Biochemist: The target is bacterial methylenetetrahydrofolate reductase.

Target sequence: MNFKESLDSGRFVVIAEIQPPKGNDLSEVFQSAELLRGRVTAINVPDLQNAIMRLGSLSLCALLKAKGMEVIFNLSCSNRNRLALQSELLNASALGLKNILLLQGDHPSIGDHFEAQPVFDLDVMGLLGAAKRLQEGYDLMGNDLKGKPQFFTGTQINAAAKGHVLDLEVMDMEKKIRLGVDFFFTNPIYEVSLFENFIKKVAHFKVPIIVGITLLKSVGMARYINKHVEGASIPEALIDRLMKASDKRQASVEIAGDLIKELRPLCQGVQIIPIGWEDLIPSVLDYAGL

Starting minibinder: GIEVDASSYAGQQQANVDAEYDGKKYEVFFAVRRKEDGSAEVFIDVTDEDGKRYPVDAEDYSEVTNNIKDKEFIKEVVKEILEKIN

Folding the sequences together gives this model.
Amino acid sequence: MNFKESLDSGRFVVIAEIQPPKGNDLSEVFQSAELLRGRVTAINVPDLQNAIMRLGSLSLCALLKAKGMEVIFNLSCSNRNRLALQSELLNASALGLKNILLLQGDHPSIGDHFEAQPVFDLDVMGLLGAAKRLQEGYDLMGNDLKGKPQFFTGTQINAAAKGHVLDLEVMDMEKKIRLGVDFFFTNPIYEVSLFENFIKKVAHFKVPIIVGITLLKSVGMARYINKHVEGASIPEALIDRLMKASDKRQASVEIAGDLIKELRPLCQGVQIIPIGWEDLIPSVLDYAGL
Amino acid sequence: GIEVDASSYAGQQQANVDAEYDGKKYEVFFAVRRKEDGSAEVFIDVTDEDGKRYPVDAEDYSEVTNNIKDKEFIKEVVKEILEKIN
């Protein structure tokens, strides 16, 4: 059952994030993908996430799809003008990549090529609009295409939004749905009660929501996230749990699994973001009963 | 003595390091945060096995900014930090 079919049938979906390598040696990525075969619904492949130079999402998605994996192709606004963005969407369609995640993207200055000029010719709303136009058989100038690409389109939302920011997020979600968004991915969630507040405001849209779950590797990582990642709120109880654990890998598995158990009745799936611990994803799923 | 295990880190801008100084265990975490104004800063967290957190002046370790992917460099920085703490 593919990604769209799983969501349409009401099955809880499990997504794993696999970062492309910084290079062209795919051996470790393929080993990770094989470990996940039959355990996840799809593999999400980021597009230069955190503005780090890596092999592209398009190429890795095509290679994983050739190996029989369900994949989600990512495309961000940071590094491509509207000409390149439309071309890349056509490339994805030609390669049979139907699941797309369209993103604002990170500013190049935060990455490992910090002098690179940002592009942002389109913002994420513009990119969503471009994808919709292509599916209608036209480019952004209104010129005809040969054929009509078909996509299952997602984008990211801020599930940590509160107060006035939450009101703006709800308005943005409505616009994204009108622009053809079929599913939403959230930022990583560490406190279920915050997500419950978010869901009360947006459940009426009846669009699948897939919640991010980061594997926490250390106390220092958790503190860094709380200090520097906007919208992150890792409870002190989770930090204490990591601090007191004799086996950090096992504690990380149990923390993620417990979050998944609590989130399962509130959303349509999770994306596990392993940050180098891809080998633990099956253990997280086992612990969570998935 | 000092024993350092920098076996993994997240992404290209972080390092998680397990270390031991005279039988006492430490977790040392590094992150490099680059900002849109062109500046970069280093985040360092040092926590021992008892949960005690040790302040570290990250400005003393600005070279981590360009060397965080270098496992041997990071091992040497951890040794310096733990020697200074102890």

Structural biologist: Every structure and change in binding here is predicted by a model, with nothing measured in the lab.

Biochemist: The first trial is E36Y+R53A, both in binder loops. E36 rests against the target's H107, and R53 against its R223. What happens?

Structural biologist: The design ranks about the same, so the starting design remains the parent sequence. Y36 still meets target H107, while A53 only grazes R223. Removing a positive charge beside another should help, but lost packing may offset that, as may the loss of binder E27's salt bridge to target K248.

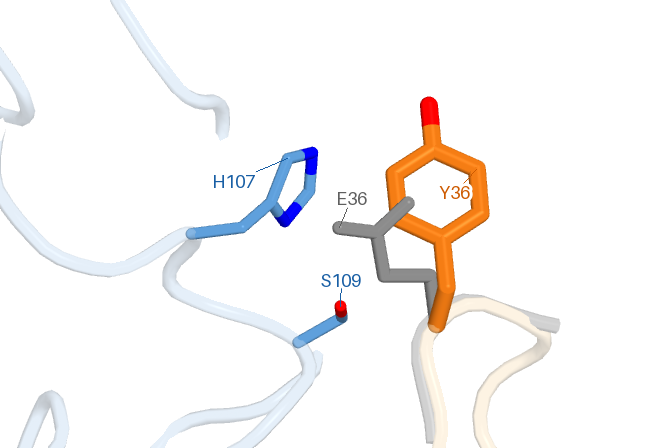
E36Y beside target H107 and S109, with the old side chain gray, the new one orange and target residues blue. Each close-up shows one of several predicted models, with close polar atoms joined by dashes; a bond that most other predictions lack is treated as absent in the text.

Biochemist: What about Q14V+R34Q? Q14, on the binder's second strand, brushes target M221 and Y224, while R34, on the third, lies against target I110 and F114.

Structural biologist: That ranks far lower. V14 has no steady contact, Q34 only skims its patch, and the binder shifts, with its Q12 and Q13 leaving target I52. Arginine's long side chain may brace this edge, though either replacement could be responsible.

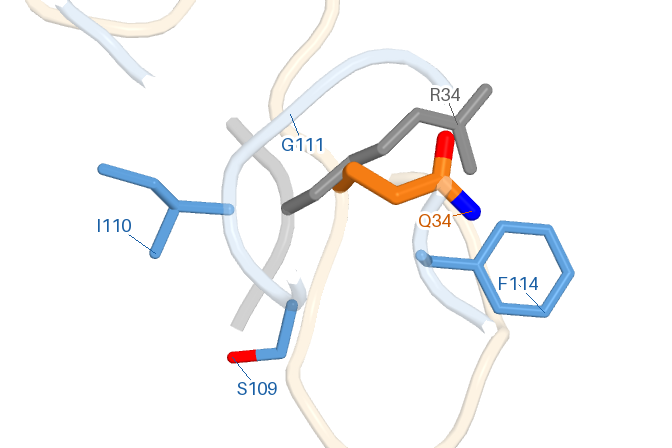
R34Q with target S109, I110, G111 and F114.

Biochemist: And N16E+F29I? Binder N16 hydrogen-bonds to target S218, and F29, on the third strand, covers target G220, M221 and Y224.

Structural biologist: By the model, it is far less likely to bind. No reliable placement emerges, so there are no new contacts to read. Giving up a flat ring and a neutral hydrogen-bonding group together may leave too little to seat the binder.

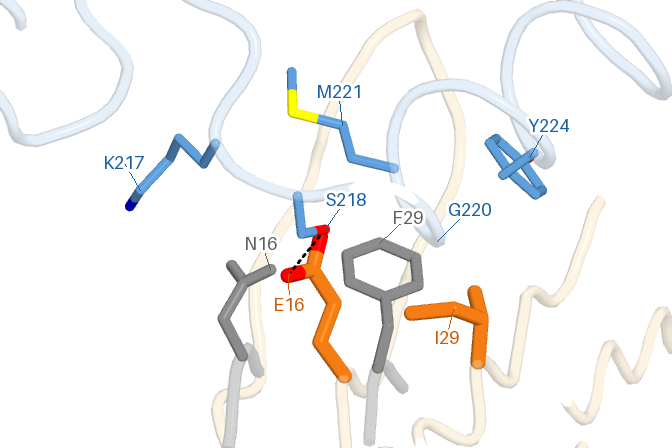
N16E+F29I with target K217, S218, G220, M221 and Y224.

Biochemist: In Q12S+K35F, second-strand Q12 touches target I52, and third-strand K35 just reaches target S109. How does that fare?

Structural biologist: It ranks higher and becomes the parent sequence. S12 sits against target Y224, while F35 stays marginal. Binder Q13 loses a hydrogen bond to the target's I110 backbone, but binder D5 gains a salt bridge to target K217, and Y9 a hydrogen bond to target T214. The smaller serine may let the first strand settle in, although its effect isn't isolated.

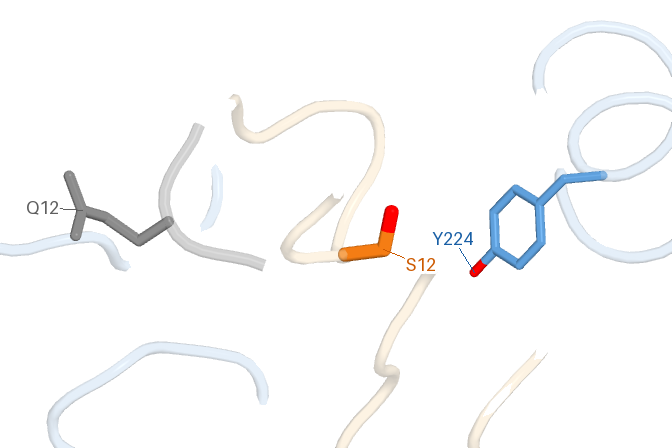
Q12S near target Y224, with the old binder laid onto the new pose.

Biochemist: Next is Y9R+D18L. Binder Y9 nestles among target T214, M221, I225 and I275, and D18 has no steady partner.

Structural biologist: This pair ranks far lower. R9 forms a salt bridge with target E17 and touches its Q49, I273 and I275, while L18 makes no lasting contact. The binder's A10 backbone loses its hydrogen bond to target N50. A new charge pair probably cannot repay the loss of a ring in largely nonpolar surroundings.

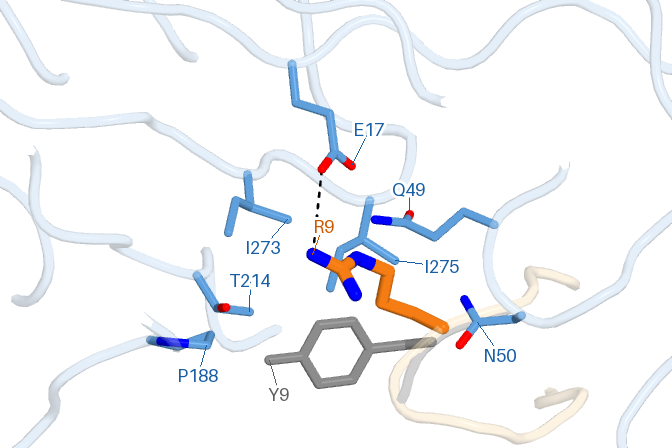
Y9R among target E17, Q49, T214, I273 and I275.

Biochemist: What does D5I+G11Q do? Binder D5 pairs with target K217, and the loop residue G11 hydrogen-bonds through its backbone to target N50.

Structural biologist: The model makes binding far less likely. Neither new residue holds a contact, the pose moves, and binder Y9 leaves target T214 and M221. Isoleucine cannot form the salt bridge, and the loop may need a backbone shape that comes easily only to glycine.

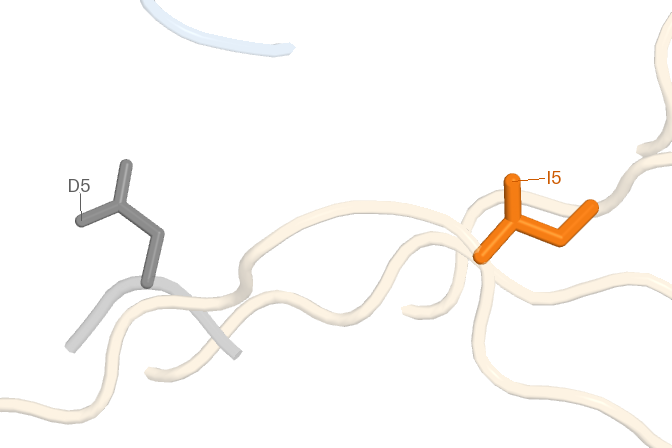
D5I, with the old binder laid onto the new pose and no target residue near enough to draw.

Biochemist: Then E27D+S62P. Third-strand E27 now only grazes target S218, V219 and K248, and S62, in the binder's first helix, has no steady contact.

Structural biologist: The result ranks higher, and both replacements carry forward. D27 lies against target K248 and forms a salt bridge with it, while P62 stays off the interface. The shorter acid plausibly positions its charge better, though proline could contribute indirectly.

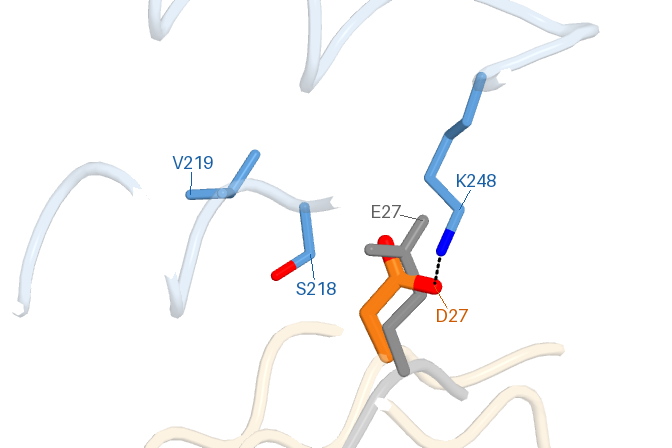
E27D with target S218, V219 and K248.

Biochemist: How about S8N+N16F? First-strand S8 sits against target N50 and I52, and N16 has its hydrogen bond to target S218.

Structural biologist: It ranks lower. N8 keeps the same neighbors, and F16 trades the hydrogen bond for packing against target K217 and M221. Binder A10 also loses target N50, and Q13 loses target I52. Added bulk may disturb a fit that suits small polar residues.

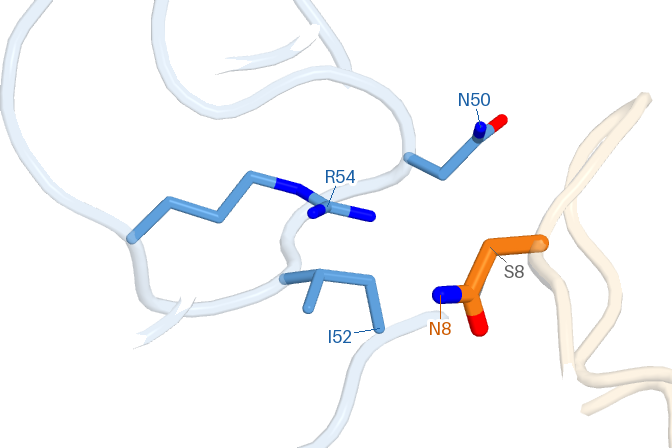
S8N beside target N50, I52 and R54.

Biochemist: In R33E+G51P, third-strand R33 lies along target Y224 and H228, hydrogen-bonding to the histidine. Binder G51, in a loop, hardly reaches target M243.

Structural biologist: That design is far less likely to bind, by the model. E33 hydrogen-bonds to target Y224 but gives up H228, while P51 leans on target M243. Glutamate probably lacks the reach to span both rings, although proline might also strain its loop.

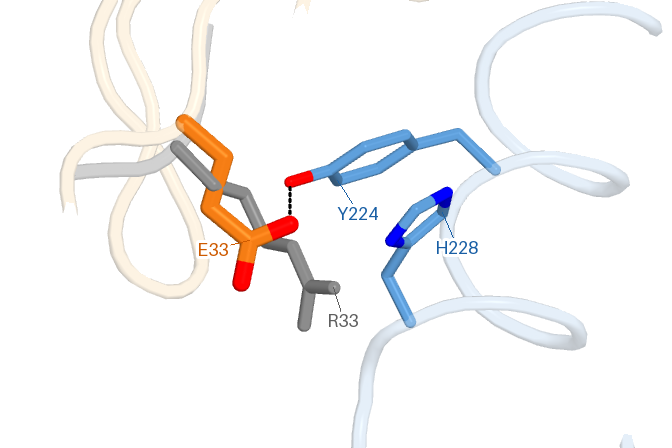
R33E with target Y224 and H228.

Biochemist: What of F29N+F43Y? F29 covers target G220, M221 and Y224, and fourth-strand F43 meets target Y224, K227 and H228.

Structural biologist: It ranks below the parent sequence. N29 retains only target G220, Y43 loses target K227, and binder Y9 drops its hydrogen bonds to target Y190 and T214. Reduced nonpolar coverage at position 29 is a likely cause, but the added hydroxyl at 43 may share the blame.

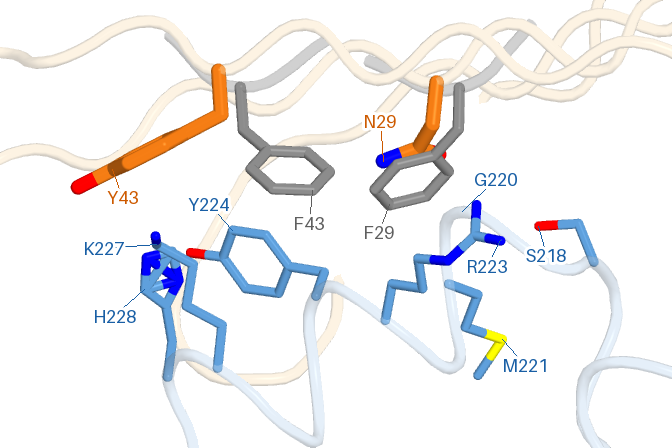
F29N+F43Y with target G220, M221, Y224, K227 and H228.

Biochemist: And E36H+T47Q? E36 touches target H107, while fourth-strand T47 hydrogen-bonds to target R223.

Structural biologist: Binding is predicted to be less likely. Both contacts survive, and Q47 adds one with target M243, but binder F43 loses target K227. The contacts don't clearly explain the drop.

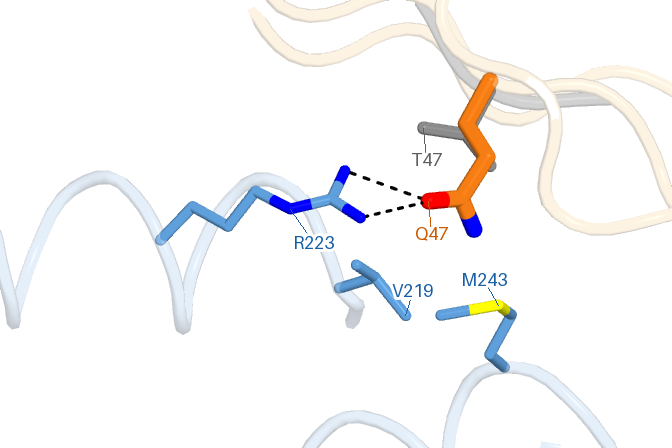
T47Q near target V219, R223 and M243.

Biochemist: Next comes S12P+F43W. Both old residues touch target Y224, and F43 also meets its K227 and H228.

Structural biologist: This one ranks far lower. W43 keeps those partners, but P12 moves to target I52, and binder Y9 loses its hydrogen bonds to target Y190 and T214. Proline may distort the strand near Y9, or the larger ring may nudge the sheet out of place.

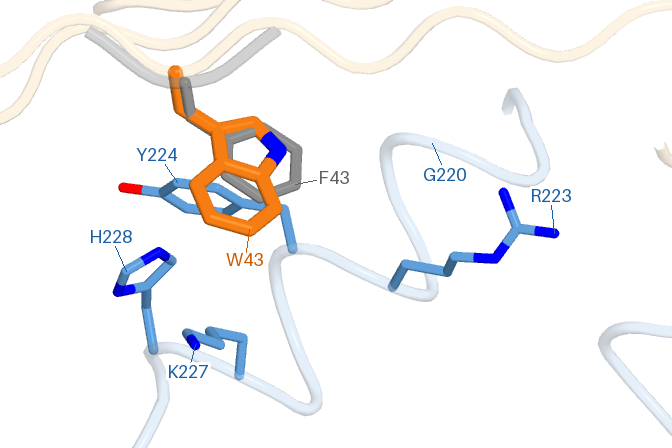
F43W with target G220, R223, Y224, K227 and H228.

Biochemist: What happens with R33F+F35Y? R33 spans target Y224 and H228, and F35 lightly brushes target S109.

Structural biologist: It falls far down the ranking. F33 merely skims target Y224, and Y35 remains marginal. Binder S12 and E41 gain hydrogen bonds to target Y224 and H228, respectively, while A10 loses its bond to target N50. Taken with R33E, this suggests that arginine's length and hydrogen bonding matter here.

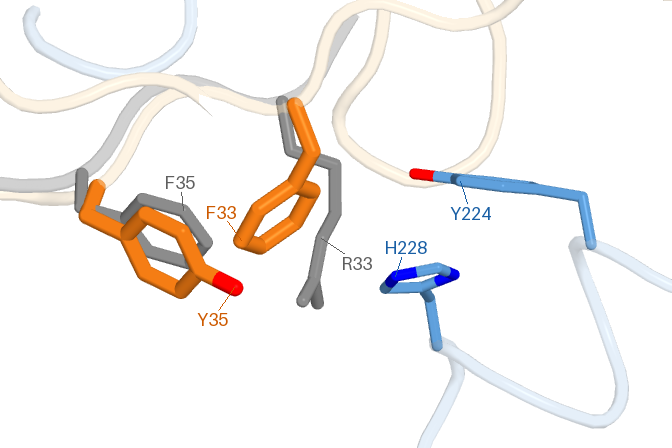
R33F+F35Y with target Y224 and H228.

Biochemist: And S8I+R53M? S8 adjoins target N50 and I52, and R53 sits against the like-charged target R223.

Structural biologist: The pair ranks lower. Both keep their neighbors and methionine removes the repulsion, but the binder's A10 backbone lets go of target N50. That also happens in the S8N trial, so a larger residue at position 8 is the likelier culprit.

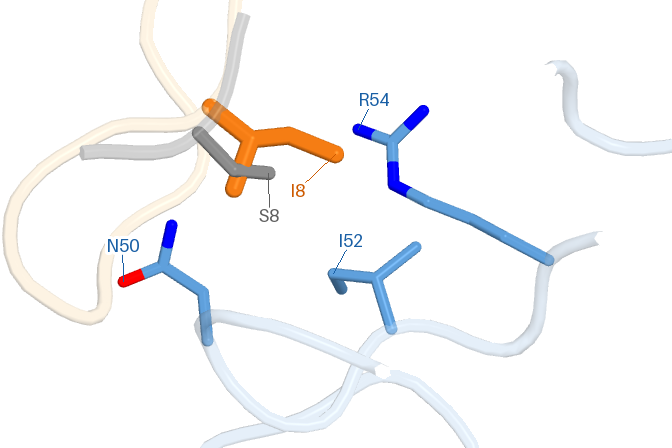
S8I beside target N50, I52 and R54.

Biochemist: In A6L+K69H, first-strand A6 has no steady target contact, and the loop residue K69 only grazes target D112.

Structural biologist: By the model, this is more likely to bind, and it becomes the parent sequence. Neither L6 nor H69 holds on to the target, so contacts don't explain the gain. An effect on the binder's own fold is possible.

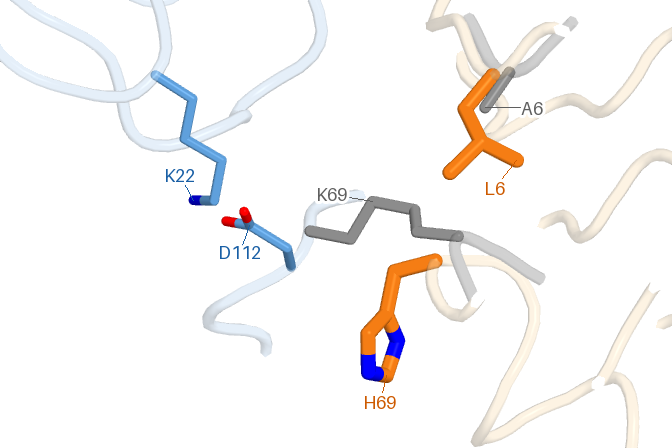
A6L+K69H with target K22 and D112.

Biochemist: What about D18Y+F29W? Second-strand D18 now forms a salt bridge with target K248, and F29 still covers target G220, M221 and Y224.

Structural biologist: It ranks far lower. W29 keeps the same partners and Y18 hydrogen-bonds to the target's K217 backbone, but the salt bridges from binder positions 18 and 27 to target K248 both vanish. Binder F43 also leaves target R223. Lost charge pairing probably matters, perhaps alongside crowding by tryptophan.

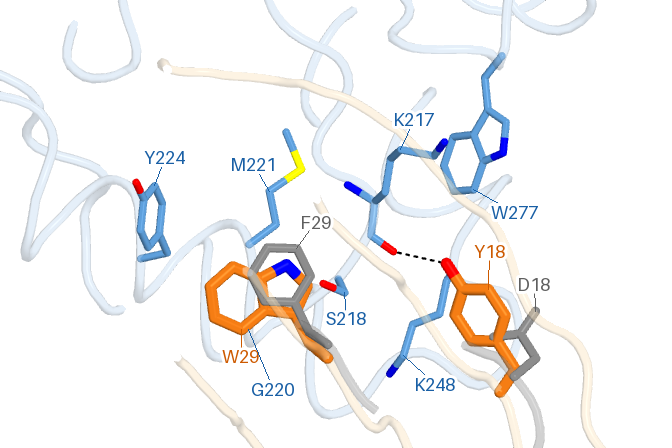
D18Y+F29W with target K217, G220, M221, Y224 and K248.

Biochemist: Which design comes out best overall?

Structural biologist: The one carrying A6L+Q12S+E27D+K35F+S62P+K69H. It ranks far higher than the start, and its interface is confidently predicted.

Final sequence: GIEVDLSSYAGSQQANVDAEYDGKKYDVFFAVRRFEDGSAEVFIDVTDEDGKRYPVDAEDYPEVTNNIHDKEFIKEVVKEILEKIN

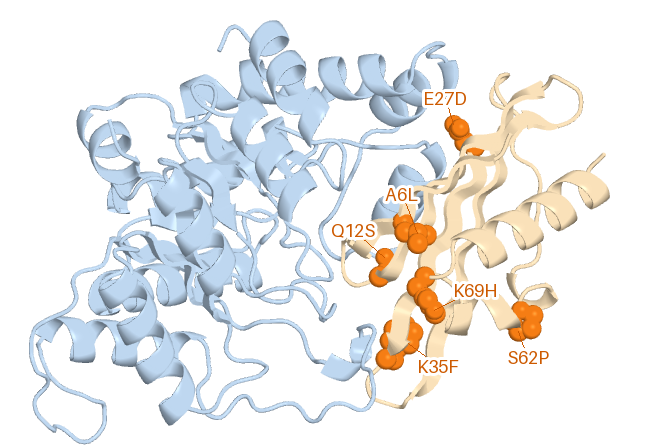
The final complex, with the target pale blue, the binder pale orange and side chains that differ from the start as orange spheres.

Biochemist: So what does this target want from a binder?

Structural biologist: The predictions favor a sheet laid against the target helix around Y224. On the binder, that means phenylalanines at 29 and 43, arginine at 33 reaching target H228, and tyrosine at 9, whose ring meets nonpolar residues while it hydrogen-bonds to target Y190 and T214.

Around that core, they favor aspartates facing the target's positive charges: binder D5 with K217, D18 and D27 with K248, and D45 with R223. Binder N16 and T47 add hydrogen bonds, and R34 covers target I110 and F114. Small residues suit binder positions 8, 11 and 12.

They disfavor bulk or proline at those small positions, smaller or larger substitutes for F29, and trading away Y9, R33 or the salt bridges for a new contact elsewhere. Because the replacements come in pairs, each single-position preference remains an inference.